Fitting a helical minibinder to malate dehydrogenase

A phenylalanine on one of the target's helices marked this site, with a methionine and a proline nearby and several lysines around them. The target was malate dehydrogenase from Sulfurimonas sp., possibly a single domain of it, and the binder had 93 residues. All structures and binding effects here were computed and would need confirming by experiment.

Target sequence: MAKKKKSIEYSHEQVLFNIDTQEYKLIRFHPDTMSVDVKVINDATKKGVLNIGFAELPRAIKQKLKPQK

Starting binder: STEAILEDARQTLVDIFDIQDEMDKMGGRFSVKMIREVDRLLGKAGRLLNRLKAMPGLSKAQRKRLKNHVALFNYQKSVPAELIALRAIVLNQ

Folding the sequences together gives this model.
């Protein structure tokens, strides 16, 4: 009974946000796992895509994404 | 089954999010009915998550999903106090 929730691409929309002192770019939203793929953009030592929980996002970003049923 | 409970929890958390998002967009002018429905859904979500935490044999992927759901639940539990305070200010001017 797995839900067929497709991931939603955001890499083209330039969705930027801060968590503490690090700046992130939103890459993709995974509604099935309530998680997001992000990139740290203000620290050249941190490369690649990270997966973090939807709950960790700033409130405004949560509201922009609007998790899907 | 474990998967069914995980999905039910996810859908419950999404329902809470939708209502709290609408309450926020109303600028504090939301009804007591919306407050009560969120409270009911938080109770349901809490019970589902407690069942999942008590289950043995969760896969690594299932434990990660549970962790994400618990984090969202904890966030959503904190939202009603903020919204209720905003409502009191707005309705009293």
């Amino acid at each position: 009974m797995a839900k067929k929730k497709k991931s939603i691409e955001y890499s083209h929309e330039q969705v930027l946000f801060n968590i503490d002192t690090q700046e992130y770019k939103l890459i993709r939203f995974h509604p099935d796992t309530m998680s997001v793929d992000v990139k740290v953009i203000n620290d050249a030592t941190k490369k690649g895509v990270l997966n973090i929980g939807f709950a960790e996002l700033p409130r405004a970003i949560k509201q922009k994404l609007k998790p899907q049923k | 089954s474990t998967e069914a409970i995980l999905e039910d929890a996810r859908q419950t958390l999404v329902d809470i999010f939708d209502i709290q998002d609408e309450m926020d967009k109303m600028g504090g002018r939301f009804s007591v009915k919306m407050i009560r429905e969120v409270d009911r859904l938080l109770g349901k979500a809490g019970r589902l998550l407690n069942r999942l935490k008590a289950m043995p044999g969760l896969s690594k992927a299932q434990r990660k999903r549970l962790k994400n759901h618990v984090a969202l639940f904890n966030y959503q539990k904190s939202v009603p106090a903020e919204l209720i305070a905003l409502r009191a200010i707005v309705l009293n001017q």

The binder's first helix laid Val14 on the target's Pro67, Gln68 and Lys69, and Phe17 beside the target's Phe54. Its third helix brought His69 to the target's Met34 and Leu72 to Phe54. Each mutant was made from the best binder so far, the working design, and compared with it. Edited residues are always the binder's.

The first mutant combined Phe17 to Ile with Tyr75 to Phe, and its predicted affinity sank far below the starting design's. Phe17 had rested against the target's Phe54, Lys62, Lys66 and Pro67, and Tyr75 against Lys62. No reliable binding arrangement emerged, so neither edit could be blamed alone.

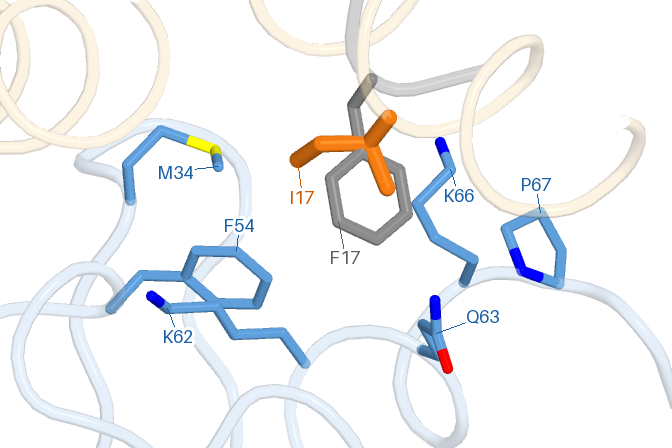
Phe17 to Ile near the target's Phe54, Lys62 and Pro67, with the old side chain gray, the new one orange and target residues blue. Here and below, any dashes link polar atoms that lie close in one sampled model; the description keeps to bonds found in a majority of the models.

Grafting Tyr75 to Asp and Pro80 to Val onto the working design improved its predicted grip. In the third helix, Asp75 formed a salt bridge with the target's Lys62, against which the tyrosine had merely packed. Position 80 made no lasting contact either way, so the charge pair was the likelier cause, though valine also suits a helix better than proline. Both edits were kept.

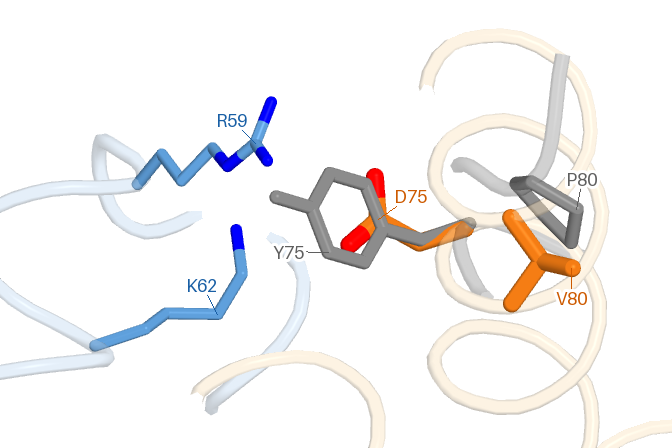
Tyr75 to Asp and Pro80 to Val, with the target's Arg59 and Lys62.

For Val14 to Thr with Asp24 to Ser, the prediction was weaker binding. The more polar Thr14 still touched the target's Pro67 and Lys69 but lost Gln68. The short, neutral Ser24 gave up a salt bridge to Arg59 and a hydrogen bond to Gln63. The mutant was dropped.

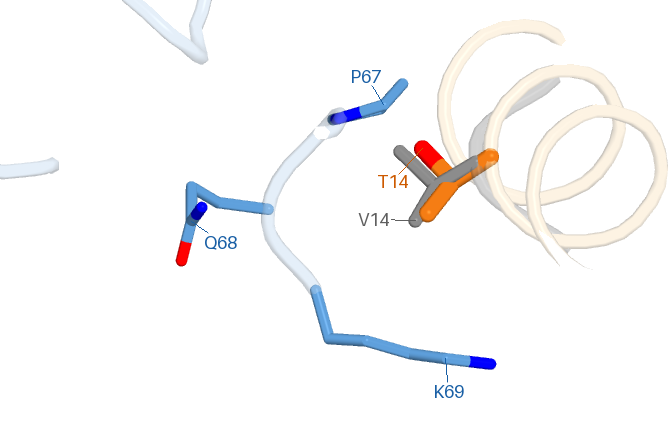
Val14 to Thr beside the target's Pro67, Gln68 and Lys69.

Lys64 to Asn and Arg65 to Thr were evaluated together, and the computed effect was neutral. Asn64 lost the hydrogen bond to the target's Asn51, while Thr65 sat against Thr33 as arginine had. Neither long, basic side chain seemed essential, and the working design stood.

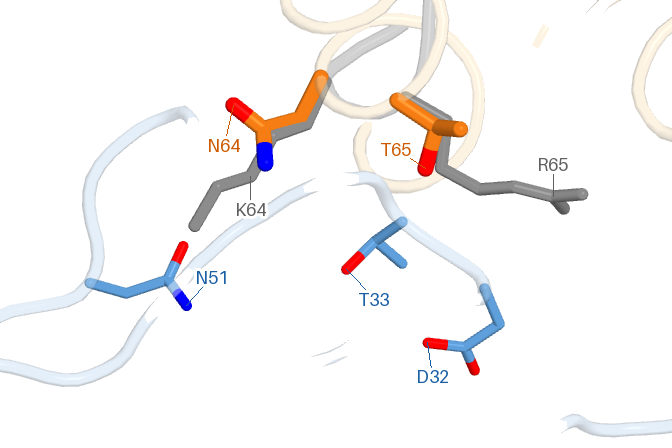
Lys64 to Asn and Arg65 to Thr, with the target's Asp32, Thr33 and Asn51.

With Phe17 to Arg and Leu83 to Val, modelled affinity fell steeply, and the binder could not be placed with confidence. Leu83 had only grazed the target's Arg59. Suspicion therefore fell on position 17, where a positive charge replaced a ring lying among Phe54, Pro67 and two lysines.

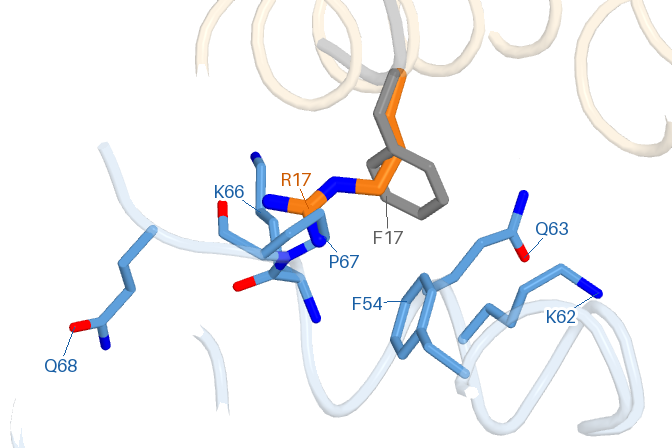
Phe17 to Arg, laid onto the earlier design's pose, near the target's Phe54, Lys62 and Lys66.

Introducing Gln11 to Arg and Leu72 to Trp tightened the predicted grip. Leu72 had touched the target's Phe54 and Ala55, whereas the broad indole spanned Met34, Phe54 and Pro67, plausibly burying more nonpolar surface. Arg11 lay along the target's Lys69 despite their like charges, where glutamine had made no stable contact. Although the binder's Glu82 lost its salt bridge to Arg59 in this model, the mutant became the working design.

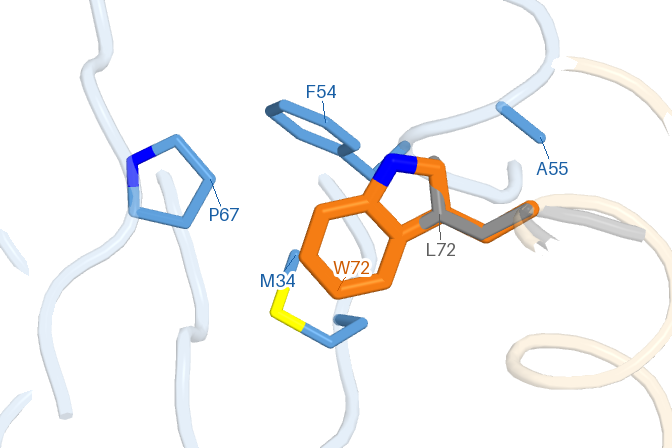
Leu72 to Trp among the target's Met34, Phe54, Ala55 and Pro67.

For Arg11 to Tyr with Arg65 to Tyr, the predicted verdict was no difference. Tyr11 still leaned on the target's Lys69, without the repulsion, and Tyr65 exchanged Thr33 for Ala2 and Asp32. The binder's Glu3 reached the target's amino terminus, but Val14 left Pro67. Gains and losses may have cancelled, and neither edit was kept.

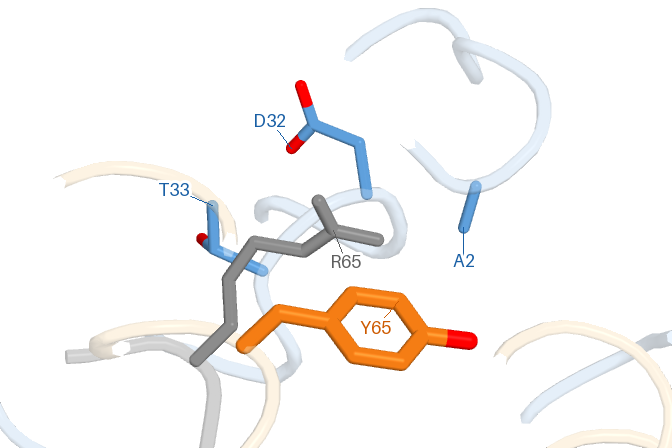
Arg65 to Tyr with the target's Ala2, Asp32 and Thr33.

Arg10 to His with Asn68 to Pro was computed to be strongly unfavorable, and it yielded no dependable complex. Arg10 had hydrogen-bonded to the target's backbone at Gln68, and Asn68 to the backbone at Thr33. Histidine has less reach, and proline tends to break helices, so either edit could have been responsible.

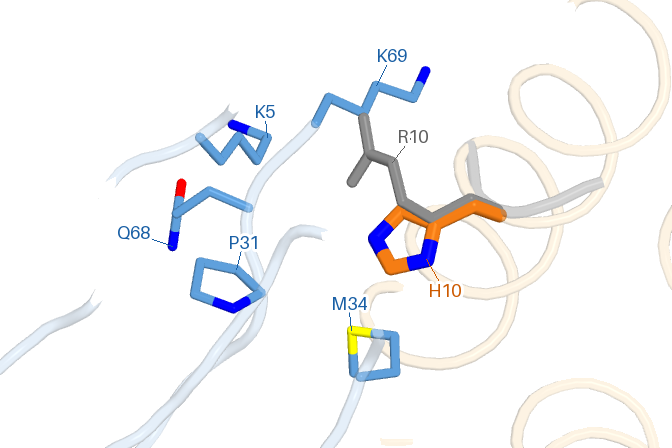
Arg10 to His, laid onto the earlier design's pose, near the target's Lys5 and Gln68.

The mutant bearing Lys64 to Gln and Leu83 to Asn stayed level in predicted affinity. It lost the hydrogen bond to the target's Asn51 and a glancing contact with Arg59, suggesting that both were dispensable. It was not adopted.

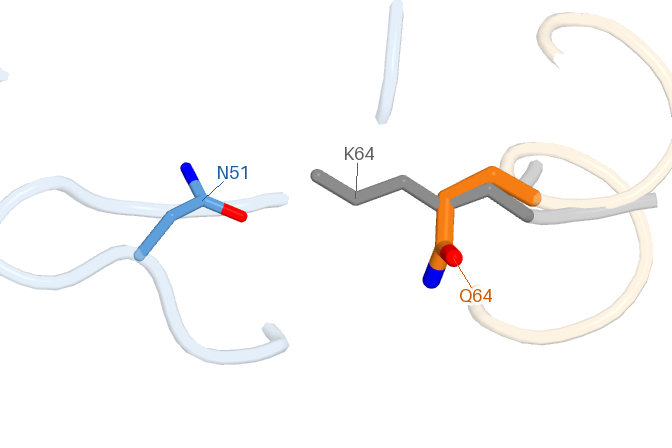
Lys64 to Gln beside the target's Asn51.

Adding Asn68 to Asp and His69 to Phe greatly loosened the modelled grip. Phe69 lay against the target's Thr33 as well as Met34, but Asp68 lost the backbone bond to Thr33 and met Gly53 as the binder shifted. Aspartate lacks asparagine's side-chain hydrogen-bond donor, which may explain the slip.

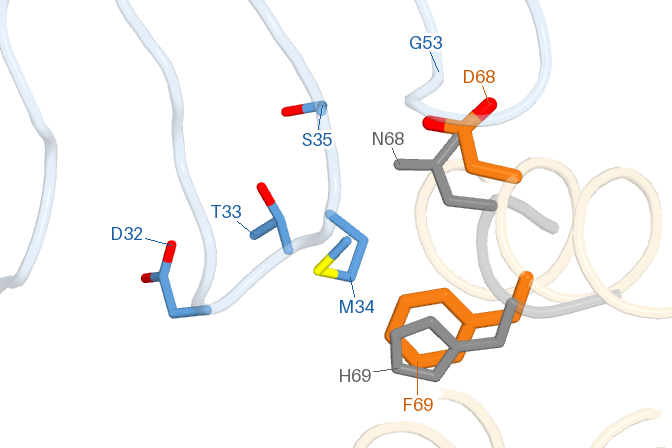
Asn68 to Asp and His69 to Phe, with the target's Thr33, Met34 and Gly53.

Ala71 to Asp with Asp75 to Glu made no difference to predicted binding and was set aside. Glu75 preserved the salt bridge to the target's Lys62, so either acid apparently served. Asp71, like alanine, only brushed Ala55.

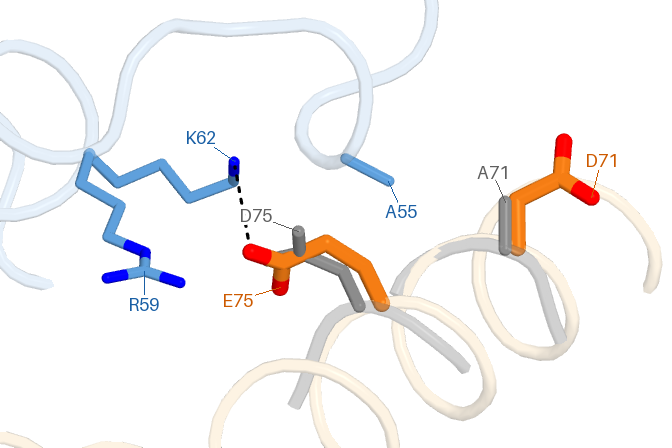
Ala71 to Asp and Asp75 to Glu, with the target's Ala55, Arg59 and Lys62.

The computed effect of Arg11 to Glu with Val14 to His was highly unfavorable. Glu11 found no steady partner, although its charge complemented the target's Lys69. His14 abandoned Pro67, Gln68 and Lys69 and scarcely reached Met34, suggesting that a bulky polar ring fitted this loop poorly.

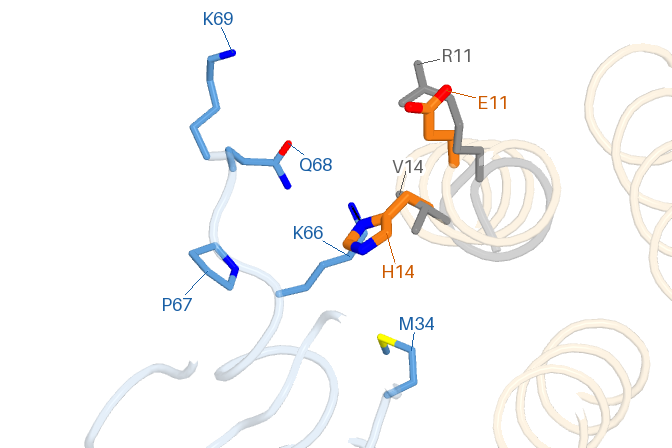
Arg11 to Glu and Val14 to His, with the target's Met34, Pro67, Gln68 and Lys69.

With Asp21 to Thr and His69 to Phe, predicted affinity rose above the working design's. Asp21 had hardly touched the target, but Thr21 packed against its Gln63 and took over a hydrogen bond to it from the binder's Asp24. Phe69 offered the target's Met34 a more hydrophobic ring than histidine had. Its success here pointed to Asp68 as the trouble in the earlier pairing. Both edits were carried forward.

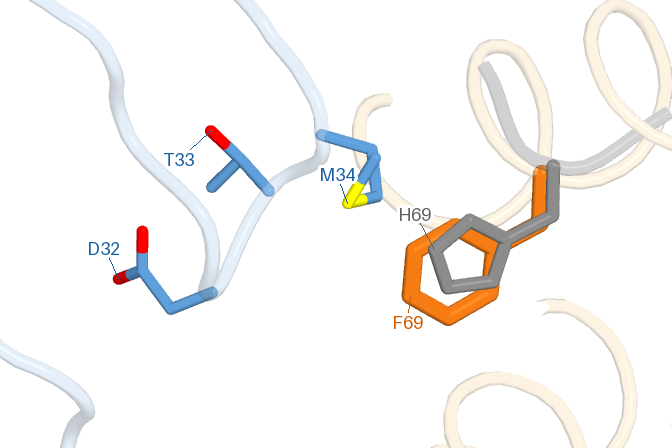
His69 to Phe beside the target's Asp32, Thr33 and Met34.

Placing Phe17 to Leu and Lys64 to Tyr in this new background weakened the predicted grip. Leu17 retained the target's Phe54 and Pro67 but lost Lys62 and Gln63, and the binder's Thr21 lost its hydrogen bond. Tyr64 kept the bond to Asn51 and added contacts with Thr33 and Ser35, apparently too little to compensate.

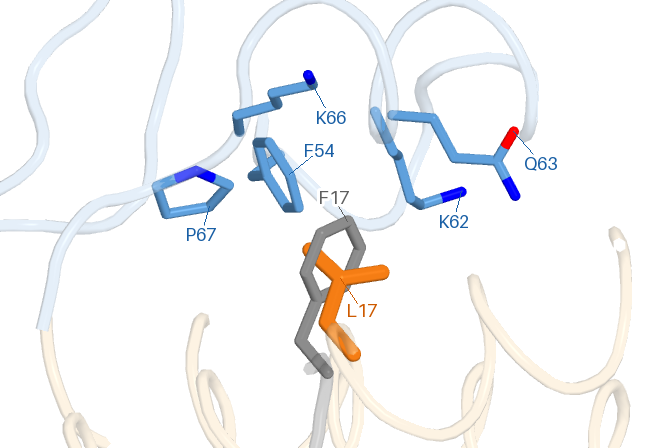
Phe17 to Leu with the target's Phe54, Lys62, Gln63 and Pro67.

For Arg11 to Asp with Trp72 to Tyr, the computed verdict was worse. Asp11 touched the target's Lys69 without forming a salt bridge. The smaller Tyr72 held Met34 and Phe54 but traded Pro67 for Ala55, and the binder's Phe17 came away from Phe54. The nonpolar cluster had probably loosened.

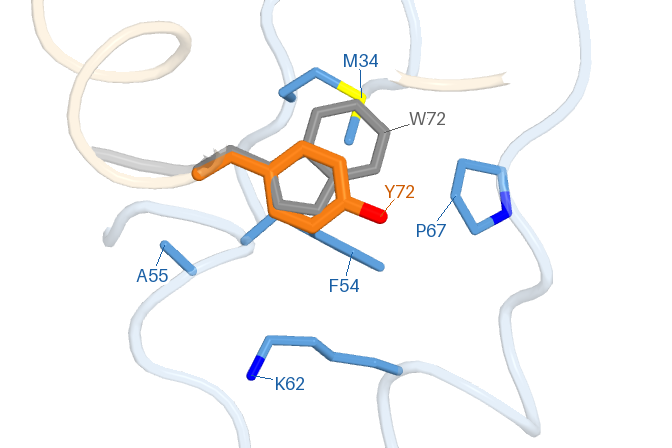
Trp72 to Tyr among the target's Met34, Phe54, Ala55 and Pro67.

Phe17 to Leu was next evaluated with Ala71 to Val, and the prediction was very unfavorable. The binder shifted, with Val71 now against the target's Met34 and Phe54 and Leu17 against only Gln63 and Lys66. The binder's Arg10 also lost its backbone bond. Extra bulk at position 71 may have displaced an interface already short of its ring.

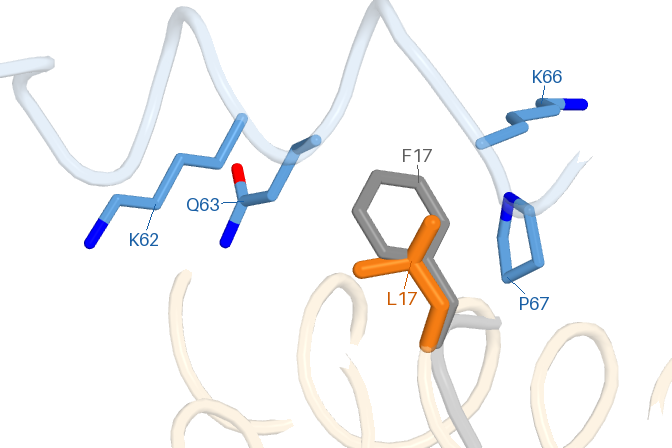
Phe17 to Leu, with the old binder laid onto the new pose, near the target's Gln63, Lys66 and Pro67.

When Thr21 to Asp and Trp72 to Leu restored two starting residues, expected affinity declined. Asp21 swapped the target's Gln63 for a salt bridge with Lys66, and Leu72 touched Met34, Phe54 and Ala55 but not Pro67. The new charge pair apparently could not replace the lost packing.

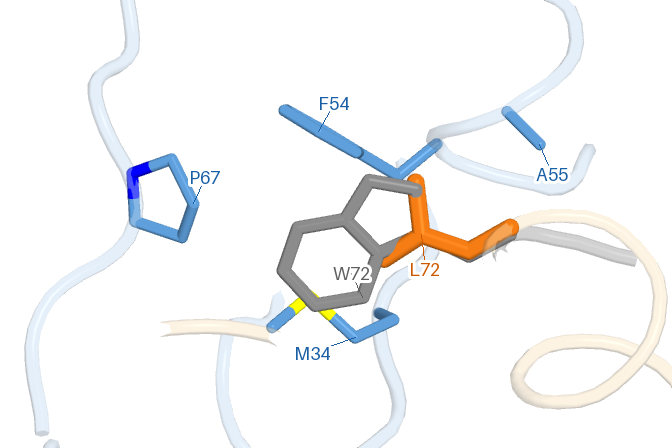
Trp72 to Leu among the target's Met34, Phe54, Ala55 and Pro67.

Combining Arg10 to Ile with Phe17 to Ser sharply loosened the predicted grip. Ile10 could not donate the side-chain hydrogen bond to the target's Gln68 backbone, and little Ser17 only skimmed Pro67. The first helix had lost two likely anchors at once.

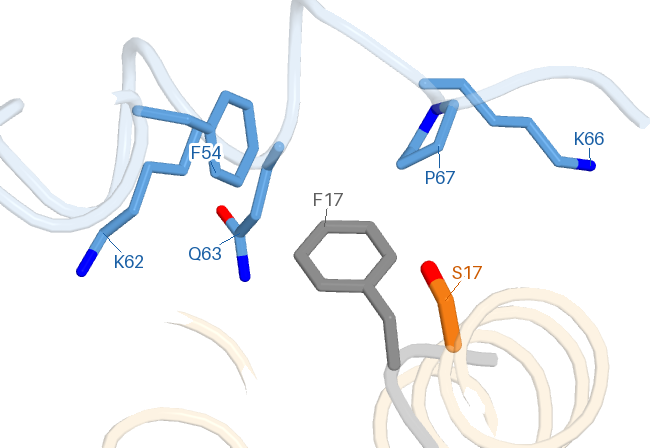
Phe17 to Ser with the target's Phe54, Lys62, Gln63 and Pro67.

For Phe17 to His with Arg65 to Asn, the prediction was far worse binding. Asn65 still met the target's Thr33, but His17 kept only Pro67, losing Phe54, Lys62 and Gln63. Since position 65 had tolerated other edits, the smaller, more polar ring was the probable cause.

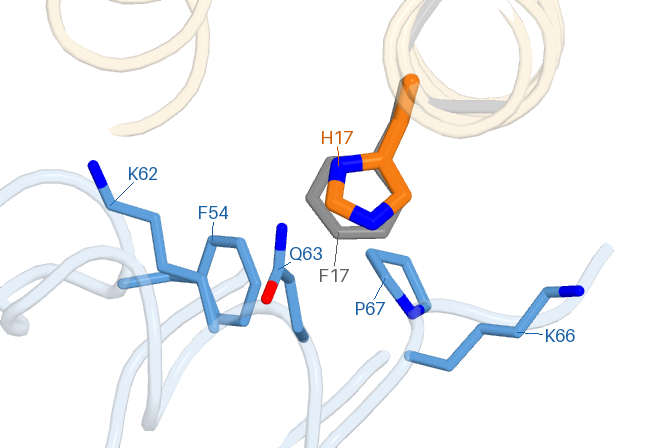
Phe17 to His with the target's Phe54, Lys62, Gln63 and Pro67.

The best design overall carried Gln11 to Arg, Asp21 to Thr, His69 to Phe, Leu72 to Trp, Tyr75 to Asp and Pro80 to Val. It was predicted to bind far better than the start, with a confidently modelled interface.

Final binder: STEAILEDARRTLVDIFDIQTEMDKMGGRFSVKMIREVDRLLGKAGRLLNRLKAMPGLSKAQRKRLKNFVAWFNDQKSVVAELIALRAIVLNQ

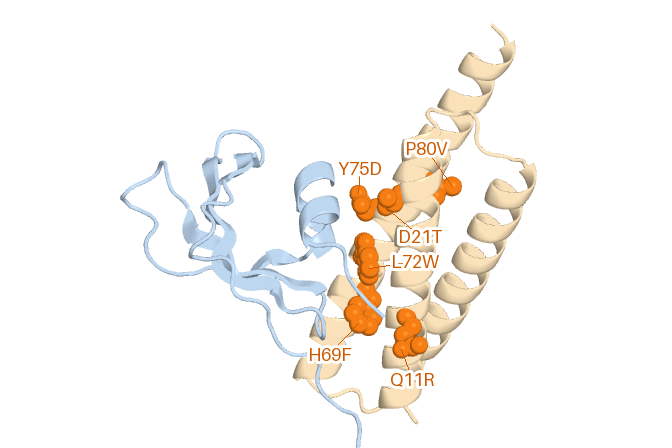
The whole final complex, with the target pale blue, the binder pale orange and side chains that differ from the start as orange spheres.

Because edits came in pairs, individual roles remained inferences. The predictions favored large hydrophobic rings over the target's Met34, Phe54 and Pro67, supplied by the binder's Phe17, Phe69 and Trp72, with compact Val14 against the neighboring loop. Around this core they favored an acid at position 75 for the target's Lys62, threonine at 21 for Gln63, and the backbone hydrogen bonds of Arg10 and Asn68. The binder's Asp15 and Glu82 paired with Lys69 and Arg59 in the final model but were never varied. Positions 64, 65 and 83 appeared permissive.

The predictions weighed against every replacement tried for Phe17, smaller side chains at 72, polar ones at 14, and giving up the hydrogen-bond donors at 10 and 68. Acids at position 11 also appeared only in mutants predicted to bind less well, so even on this lysine-rich surface, a negative charge seemed useful only where it could pair without costing packing.